Client: The target is a bacterial HU family DNA-binding protein, with this sequence: MTKTDIINIVAEGTGLTKLETAAVIDGFLATISYALQKGDSVTLRGFGTFRTVHRNPRVGKNPKTGKPMHVKERIAPVFKASPELKKYVNSKNQQPFREEVK

The starting binder is this nanobody: QVQLVESGGGLVQPGGSLRLSCAASGSTENINVMGWYRQAPGEQRESVASMNIFGRTKYADSVKGRFTISRDNAKNTVALQMNSLKPEDTAVYYCHAKEIGIFAFREYWGQGTQVTVSS

Modelled complex:
């Protein structure tokens, strides 16, 4: 499933245009990116939390050459799913979004 | 969790009018689009008219200017006013609702109501 697929599904489900839907989805993603760049977390109740984790500098091993290399300090974005999302993913109702006619 | 009940179908002469009504009941808080589809014998079901929660409407080209969709939010009811009816409008008309929420992503269909336009 791609970003374009999401835009199409949400536009159909809300009655918004694809252009309007794309703008909202881009704004949502941009807000998350901006918050994480500032070191803030983003909590979406019932879904999960976007946050950053700090990776300490170390001396590691180059997996291709075997030579020592410095692994620089870096900040990684991570997502922690809510308990509700975890339960939902493991529910019996894992059907495609195609709807059956009654 | 959502049930749709249509009413208002029947037999009418060409040029006549009918008003279809659809009442939604149950857990309707995530219903963002409601509307009408129709299916004639031997044909695919097609969209006729829809309205979202902001009042934005869409109509099939074949019904523009003749059909009007309206919504009564207090009663969770969607209506289709059908004027200047033609034999080509003969079909089973289905109420349709689309739910979109975090864990609520479904379509709902009514049982259908027959509209017959014949002299």
């Amino acid at each position: 499933m791609t970003k374009t697929d999401i835009i199409n599904i949400v536009a159909e489900g809300t009655g918004l245009t694809k252009l309007e839907t794309a703008a909202v989805i881009d704004g949502f993603l941009a807000t998350i990116s901006y918050a994480l760049q500032k070191g803030d977390s983003v909590t979406l109740r019932g879904f999960g939390t976007f946050r950053t984790v700090h990776r300490n500098p170390r001396v590691g091993k180059n997996p291709k050459t075997g030579k020592p290399m410095h692994v620089k300090e870096r900040i990684a974005p991570v997502f922690k799913a809510s308990p509700e999302l975890k339960k939902y993913v493991n529910s019996k109702n894992q059907q495609p979004f195609r709807e059956e006619v009654k | 969790q959502v049930q749709l009940v249509e009413s208002g179908g029947g037999l009418v002469q060409p040029g006549g009018s009918l008003r279809l009504s659809c009442a939604a009941s149950g857990s309707t808080e995530n219903i963002n689009v409601m509307g009408w589809y129709r299916q004639a014998p031997g044909e695919q079901r097609e969209s006729v008219a829809s309205m979202n929660i902001f009042g934005r409407t869409k109509y099939a080209d074949s019904v523009k200017g003749r059909f009007t969709i309206s919504r009564d939010n207090a009663k969770n009811t969607v209506a289709l006013q059908m004027n200047s009816l033609k034999p080509e409008d003969t079909a089973v008309y289905y109420c349709h609702a689309k739910e979109i929420g975090i864990f609520a992503f479904r379509e709902y269909w009514g049982q259908g109501t027959q509209v017959t336009v014949s002299s």

Where do they meet?

Consultant: Numbering sequentially along each chain, the nanobody's CDR1 and CDR2 loops sit on the target around Thr14, Gly15 and Leu16, where a helix gives way to a loop, and reach Glu20. CDR3 covers target Ile9 through Gly13, the helix bearing Glu84, Leu85 and Tyr88, and the loop around Phe97. All structures and outcomes here are computed predictions of the interface, not measurements. Each mutant is built on and compared with the template, the best design so far.

Client: What does p.Arg56Thr/p.Phe103Val do?

Consultant: Binder Arg56 forms a salt bridge with target Glu20, and Phe103 rests against target Gly46, Glu84, Leu85 and Tyr88. Predicted binding is reduced, and no reliable pose emerges. Losing a charge pair and much hydrophobic bulk together could explain it.

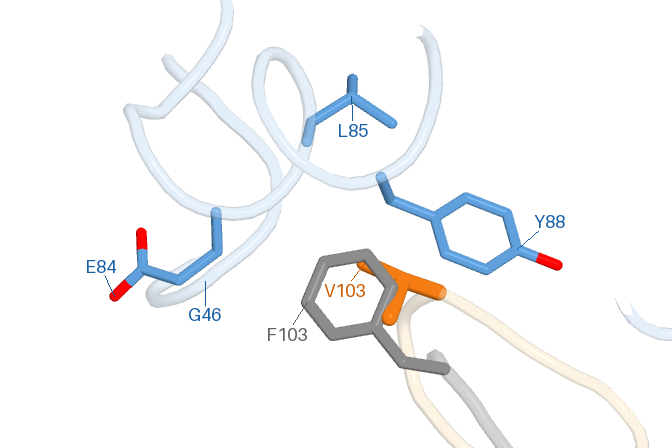
Close-up of p.Phe103Val by target Gly46, Glu84, Leu85 and Tyr88, with the old side chain gray, the new one orange and target residues blue. Only one of the repeated predictions is pictured each time, with dashes for its possible hydrogen bonds; the text counts only contacts that most of the models share.

Client: And p.Phe103Leu/p.Glu107Arg?

Consultant: Besides that phenylalanine, this replaces Glu107, which lies against target Glu99. The mutant scores above the start and becomes the template. Leu103 keeps target Glu84, Leu85 and Tyr88 but leaves Gly46, while Arg107 meets target Glu100. Removing an acid from acidic surroundings plausibly helps, though neither substitution can be credited alone.

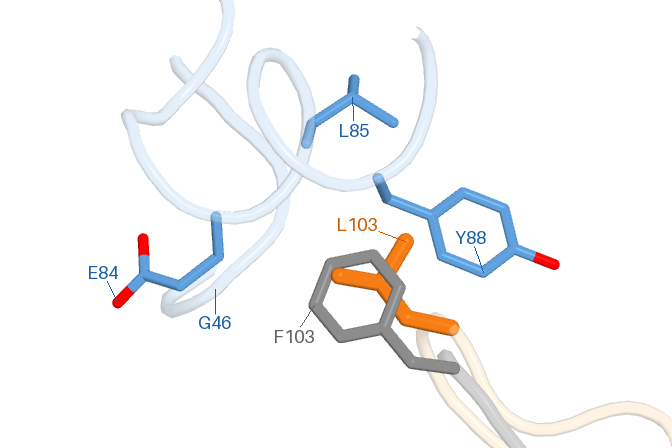
The p.Phe103Leu substitution beside target Gly46, Glu84, Leu85 and Tyr88.

Client: How about p.Ile100Phe/p.Leu103Ile?

Consultant: Binder Ile100 touches target Val10, Gly13 and Thr14, and Leu103 sits on the Tyr88 helix. The pair is inferior by the score. Phe100 adds target Ile9, Ile103 keeps leucine's partners, and binder Asn52 gains a hydrogen bond to the target Gly15 backbone, so the contacts don't explain the decline.

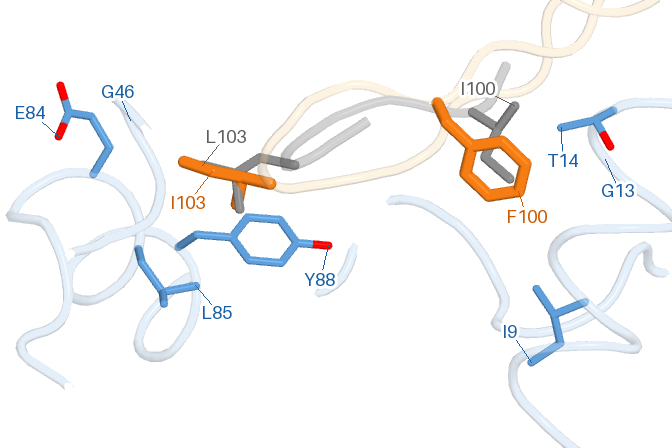
Both sites of p.Ile100Phe/p.Leu103Ile, with target Ile9, Gly13, Thr14, Leu85 and Tyr88.

Client: What about p.Arg56Ser alone?

Consultant: It removes the arginine paired with target Glu20, and is expected to hurt. Ser56 only grazes target Gly15, and binder Phe54 loses target Leu16. The long, charged side chain probably anchors this edge of CDR2.

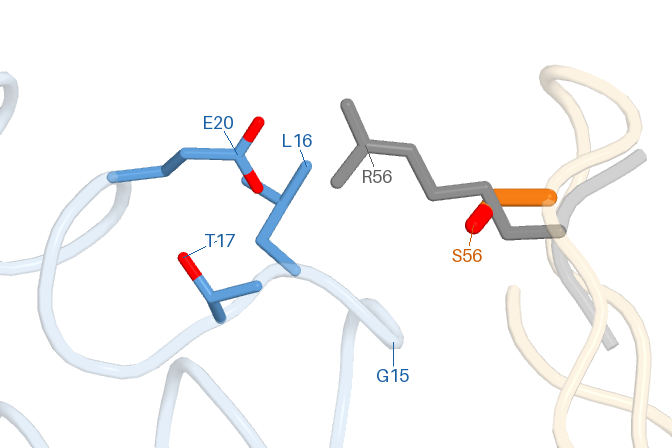
The p.Arg56Ser substitution near target Gly15, Leu16, Thr17 and Glu20.

Client: And combined, as p.Arg56Ser/p.Ile100Phe?

Consultant: Now both the Glu20 partner and the isoleucine on target Val10, Gly13 and Thr14 change. This scores far below the template. Ser56 finds no lasting contact, Phe100 keeps isoleucine's partners, and binder Asn32 loses target Thr14. The drop exceeds that for serine alone, suggesting the ring fits poorly against the helix.

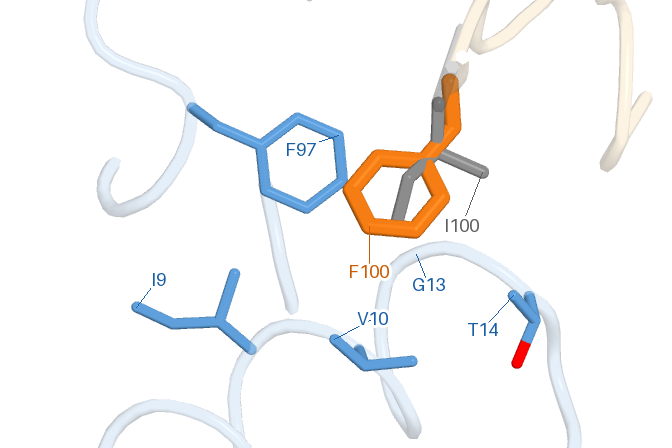
A view of p.Ile100Phe with target Ile9, Val10, Gly13, Thr14 and Phe97.

Client: What happens with p.Val33Ser/p.Lys98Arg?

Consultant: Binder Val33 leans on target Thr14, and Lys98 makes a salt bridge with target Glu12. Predicted binding is sharply reduced. Ser33 hydrogen-bonds to the target Gly13 backbone, and Arg98 touches Gly13 without the bridge. Binder Asn32 and Ile100 lose target Thr14 and Val10, respectively. Keeping the positive charge apparently isn't enough in this pair.

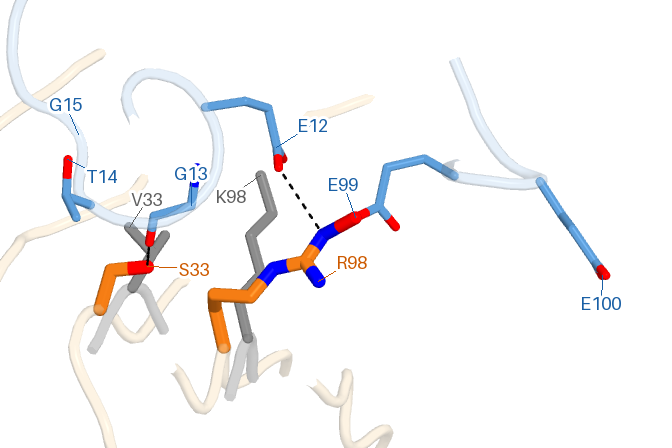
The p.Val33Ser/p.Lys98Arg sites around target Glu12, Gly13, Thr14 and Gly15.

Client: And p.Phe54Trp/p.Arg107Tyr?

Consultant: Binder Phe54 covers target Leu16, and Arg107 touches target Glu100. Predicted binding is essentially unchanged, so the template stays. Trp54 keeps Leu16, and Tyr107 lies along target Phe97, Arg98 and Glu99. Binder Tyr37 and Ala104 pick up target Val101 and Tyr88, while Ile100 loses target Val10. Both positions may tolerate large aromatics, or their effects may cancel.

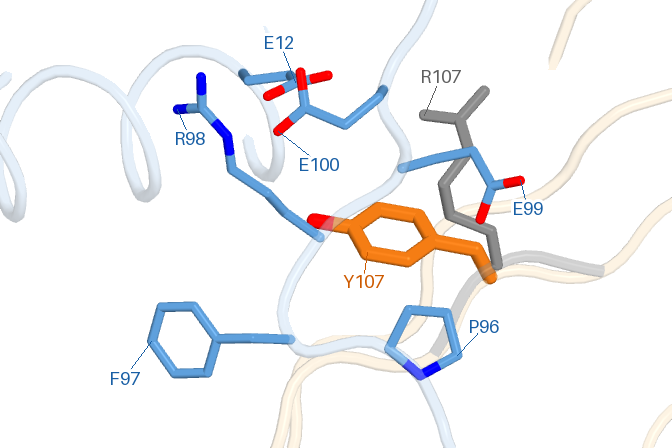
The p.Arg107Tyr substitution near target Glu12, Phe97, Arg98, Glu99 and Glu100.

Client: How does p.Lys58Arg/p.Leu103Phe fare?

Consultant: Binder Lys58 has no consistent partner, and Leu103 contacts target Glu84, Leu85 and Tyr88. The mutant is expected to be a weaker binder. Arg58 hydrogen-bonds to the target Leu16 backbone, and Phe103 keeps leucine's partners. That hints that leucine fits better than the original ring, although Arg58 could be responsible.

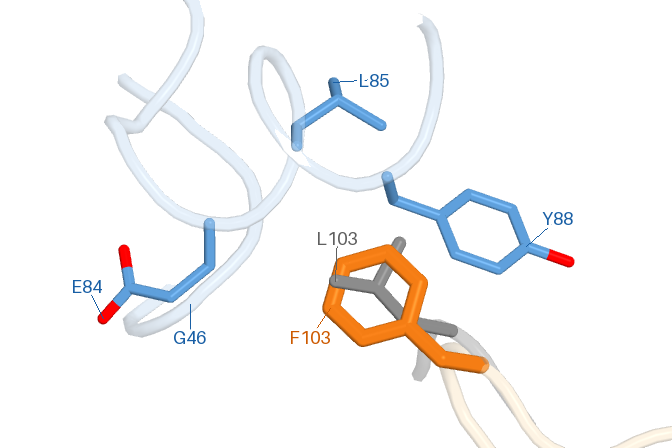
The p.Leu103Phe substitution against target Gly46, Glu84, Leu85 and Tyr88.

Client: What about p.Leu103Pro?

Consultant: The same leucine on the Tyr88 helix changes, this time alone, and the result scores below the template. Pro103 retains only target Tyr88. Binder Ile102, Ala104 and Trp109 gain target Gly46, Tyr88 and Glu99, respectively, without compensating. Proline probably lacks the reach, and may also reshape CDR3.

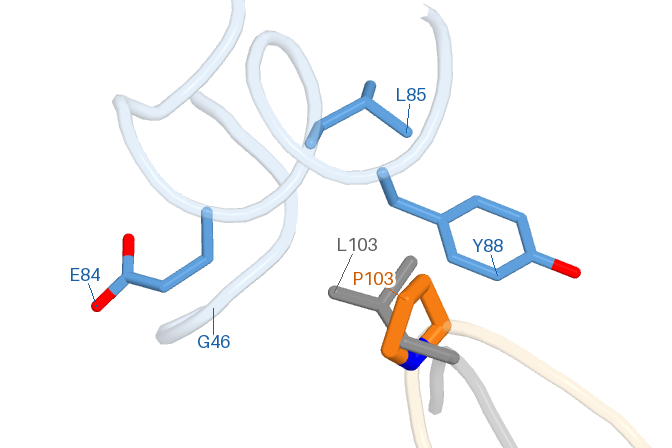
The p.Leu103Pro substitution with target Gly46, Glu84, Leu85 and Tyr88.

Client: And p.Asn32Ser/p.Asn52Tyr?

Consultant: Binder Asn32 rests on target Thr14, and Asn52 hydrogen-bonds to that residue's backbone. Predicted binding is reduced, and the pose shifts. Ser32 and Arg56 bond to the target backbone at Gly13 and Gly15, while Tyr52 lies across Gly13 through Gly15. Binder Val33, Lys98 and Ile100 lose packing on target Thr14, Glu12 and Val10. Tyrosine's bulk may push the nanobody out of position.

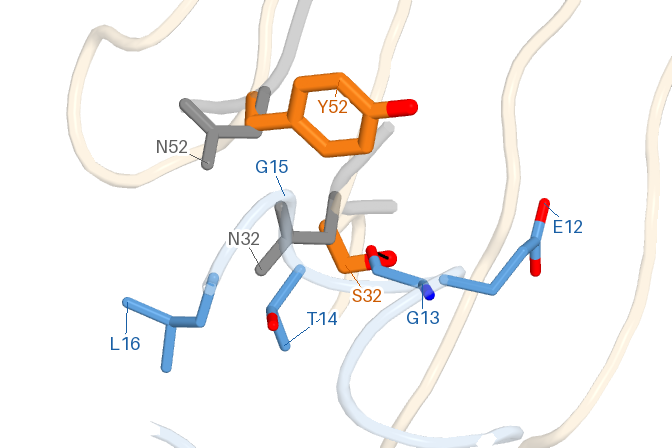
Both sites of p.Asn32Ser/p.Asn52Tyr, along target Glu12 through Leu16.

Client: What does p.Asn52Asp do?

Consultant: It turns the amide bonded to the target Thr14 backbone into an acid of similar size. This is expected to hurt badly, and no dependable pose is found. Asparagine likely donates its hydrogen bond to a backbone carbonyl, which charged aspartate cannot do.

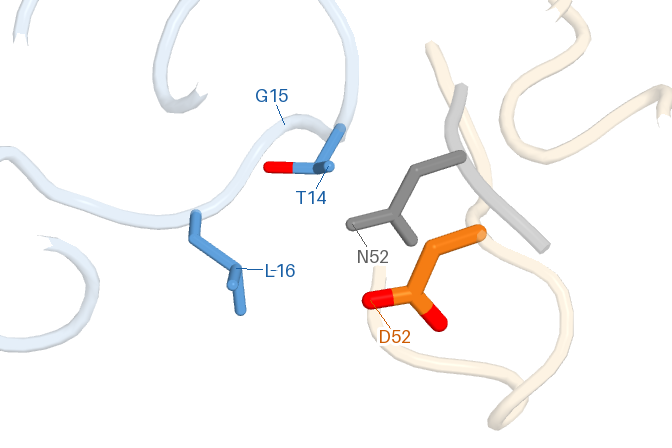
The p.Asn52Asp substitution beside target Thr14, Gly15 and Leu16.

Client: And p.Phe105Ser?

Consultant: Binder Phe105 nestles against target Ile9 and Phe97. The mutant is far inferior by the score, with no trustworthy placement on the target. A small polar side chain presumably leaves those hydrophobic residues uncovered.

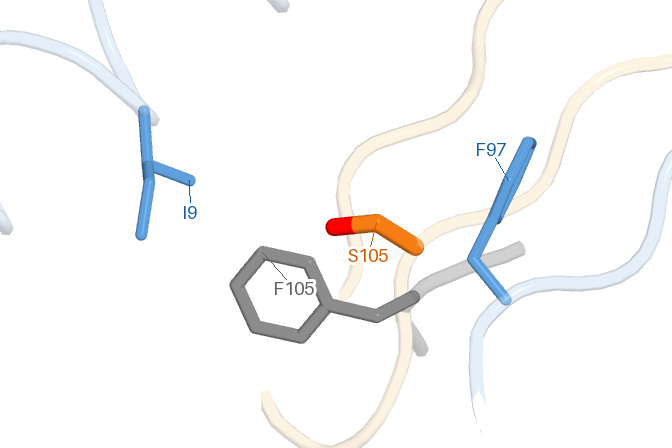
The p.Phe105Ser substitution by target Ile9 and Phe97.

Client: How about p.Lys58Ala/p.Ile102Val?

Consultant: Binder Lys58 makes no steady contact, and Ile102 touches target Phe47. The mutant scores level with the template, which stays. Ala58 is likewise unengaged, and Val102 still reaches Phe47, so the trimmed atoms seem to contribute little.

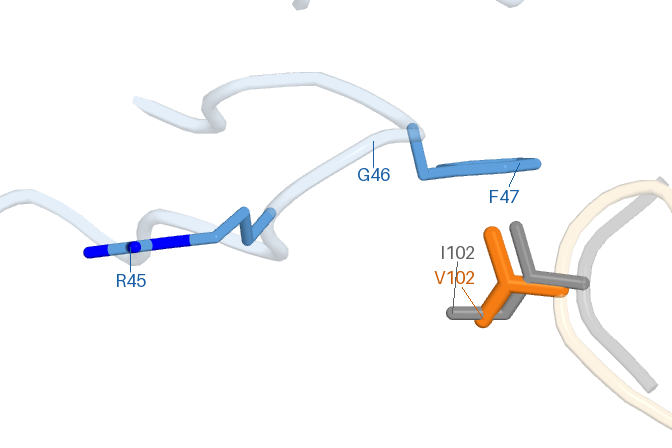
The p.Ile102Val substitution near target Arg45, Gly46 and Phe47.

Client: And p.Val33Pro/p.Arg107Asn?

Consultant: These replace the valine on target Thr14 and the arginine on target Glu100. A much weaker binder is expected, and the pose is unresolved. Proline could distort CDR1, and asparagine gives up reach and charge, but their effects can't be separated.

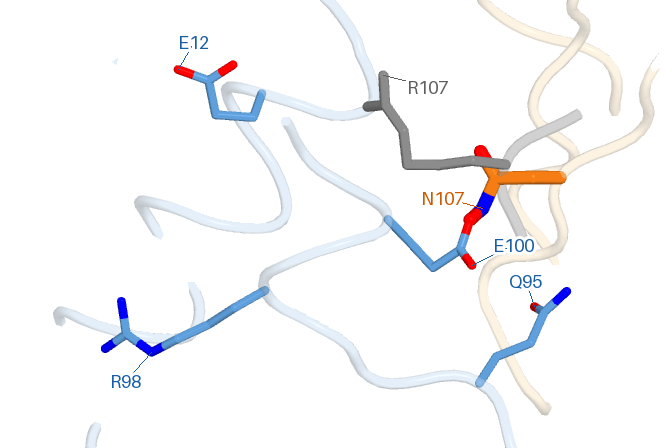
The p.Arg107Asn substitution near target Glu12, Gln95, Arg98 and Glu100.

Client: What about p.Lys98Thr/p.Ile100Gln?

Consultant: Binder Lys98 pairs with target Glu12, and Ile100 covers target Val10, Gly13 and Thr14. Together the substitutions are expected to hurt. Both new residues touch only target Gly13, Thr98 through a backbone hydrogen bond as well as packing. The binder's Leu103 backbone bonds to target Tyr88, but Phe54 loses target Leu16. The new polar contacts probably can't replace the salt bridge and hydrophobic cover.

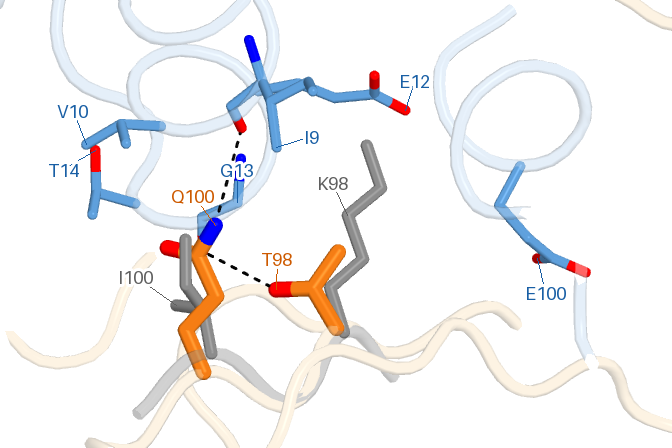
The p.Lys98Thr/p.Ile100Gln sites with target Val10, Glu12, Gly13 and Thr14.

Client: And p.Val33Ile/p.Phe105Leu?

Consultant: Binder Val33 touches target Thr14, and Phe105 sits on target Ile9 and Phe97. Predicted binding is improved, making this the template. Ile33 spreads across target Gly13, Thr14 and Gly15. Leu105 packs against target Phe97, and their backbones form a hydrogen bond. Fuller cover of the helix end, a closer approach to Phe97, or both may account for the gain.

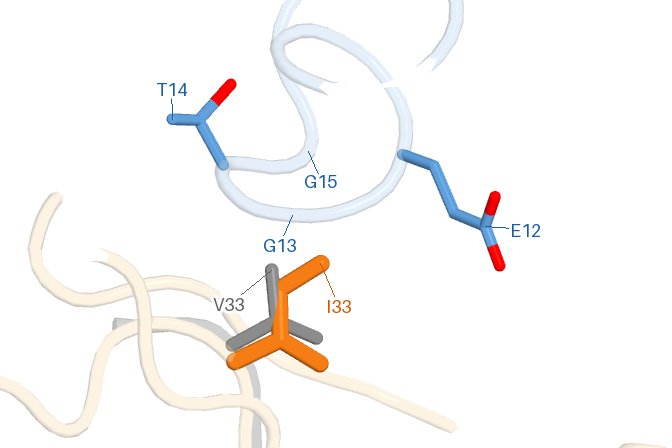
The p.Val33Ile substitution over target Glu12, Gly13, Thr14 and Gly15.

Client: What does p.Ile100Val do?

Consultant: It shortens the side chain lying on target Val10, Gly13 and Thr14. The mutant is superior by the score and is carried forward. Val100 gives up Val10 but keeps the others, and binder Lys98 gains target Gly13. Glycine leaves the helix backbone exposed, so a compact hydrophobic residue may let CDR3 settle closer.

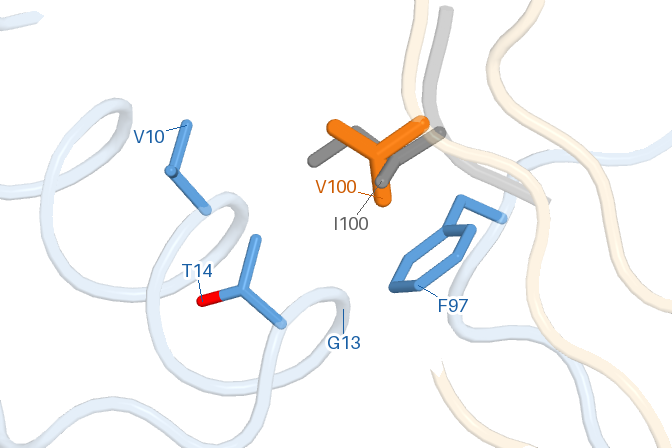
The p.Ile100Val substitution with target Val10, Gly13, Thr14 and Phe97.

Client: And p.Asn32Val/p.Asn52Gln?

Consultant: Both asparagines engage target Thr14, Asn32 by packing and Asn52 through its backbone hydrogen bond. Predicted binding is greatly reduced, with no convincing pose. Glutamine keeps the amide but may be too long to place it, though valine could share the blame.

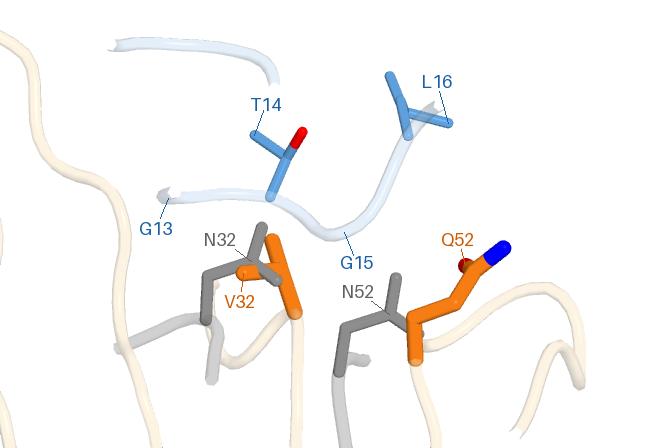
Both sites of p.Asn32Val/p.Asn52Gln, near target Gly13, Thr14, Gly15 and Leu16.

Client: How about p.Leu105Val?

Consultant: In the current template, Leu105 contacts target Ile9 and Phe97. The mutant scores far below it. Val105 keeps both partners and the binder's Leu103 backbone bonds to target Tyr88, but binder Lys98 loses target Phe97 and Val100 loses target Thr14. The shorter, beta-branched side chain probably fills the space poorly and unsettles its neighbors.

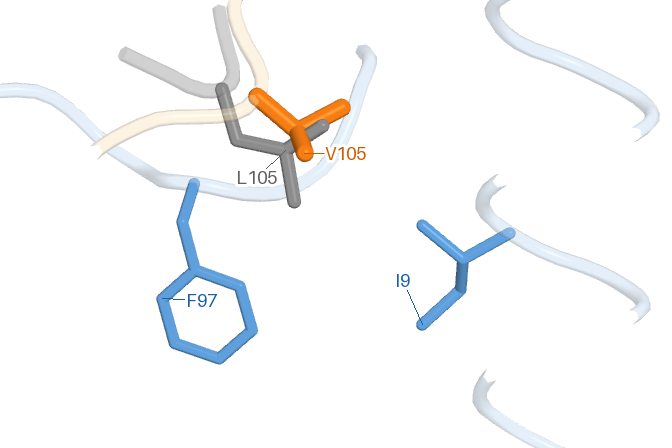
The p.Leu105Val substitution against target Ile9 and Phe97.

Client: Which design is best overall?

Consultant: The one carrying p.Val33Ile/p.Ile100Val/p.Phe103Leu/p.Phe105Leu/p.Glu107Arg: QVQLVESGGGLVQPGGSLRLSCAASGSTENINIMGWYRQAPGEQRESVASMNIFGRTKYADSVKGRFTISRDNAKNTVALQMNSLKPEDTAVYYCHAKEVGILALRRYWGQGTQVTVSS

It scores far above the start, and its predicted interface is moderately confident. In this model, binder Arg107 joins Lys98 in salt bridges to target Glu12, and also hydrogen-bonds to the target Phe97 backbone.

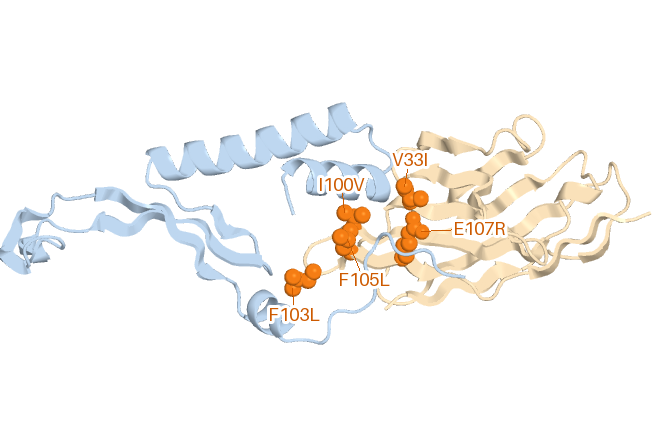
The whole final complex, target pale blue and binder pale orange, with side chains that differ from the start as orange spheres.

Client: So what does this target want from a binder?

Consultant: The predictions favor close-fitting aliphatic side chains: Ile33 and Val100 over target Gly13 and Thr14, Leu103 on target Leu85 and Tyr88, and Leu105 on target Ile9 and Phe97. They favor Asn52 for the target Thr14 backbone, Arg56 for target Glu20 and Lys98 for target Glu12. Arginine suits binder position 107, although a mutant with tyrosine there scores similarly. Binder positions 54, 58 and 102 appear more forgiving, with an aromatic at 54 and an aliphatic at 102.

On the binder, they argue against replacing Asn52, shortening Arg56, or putting a ring at 100, proline at 103, or serine or valine at 105. The evidence is firmest where a substitution stands alone, and extra contacts by themselves don't ensure stronger predicted binding.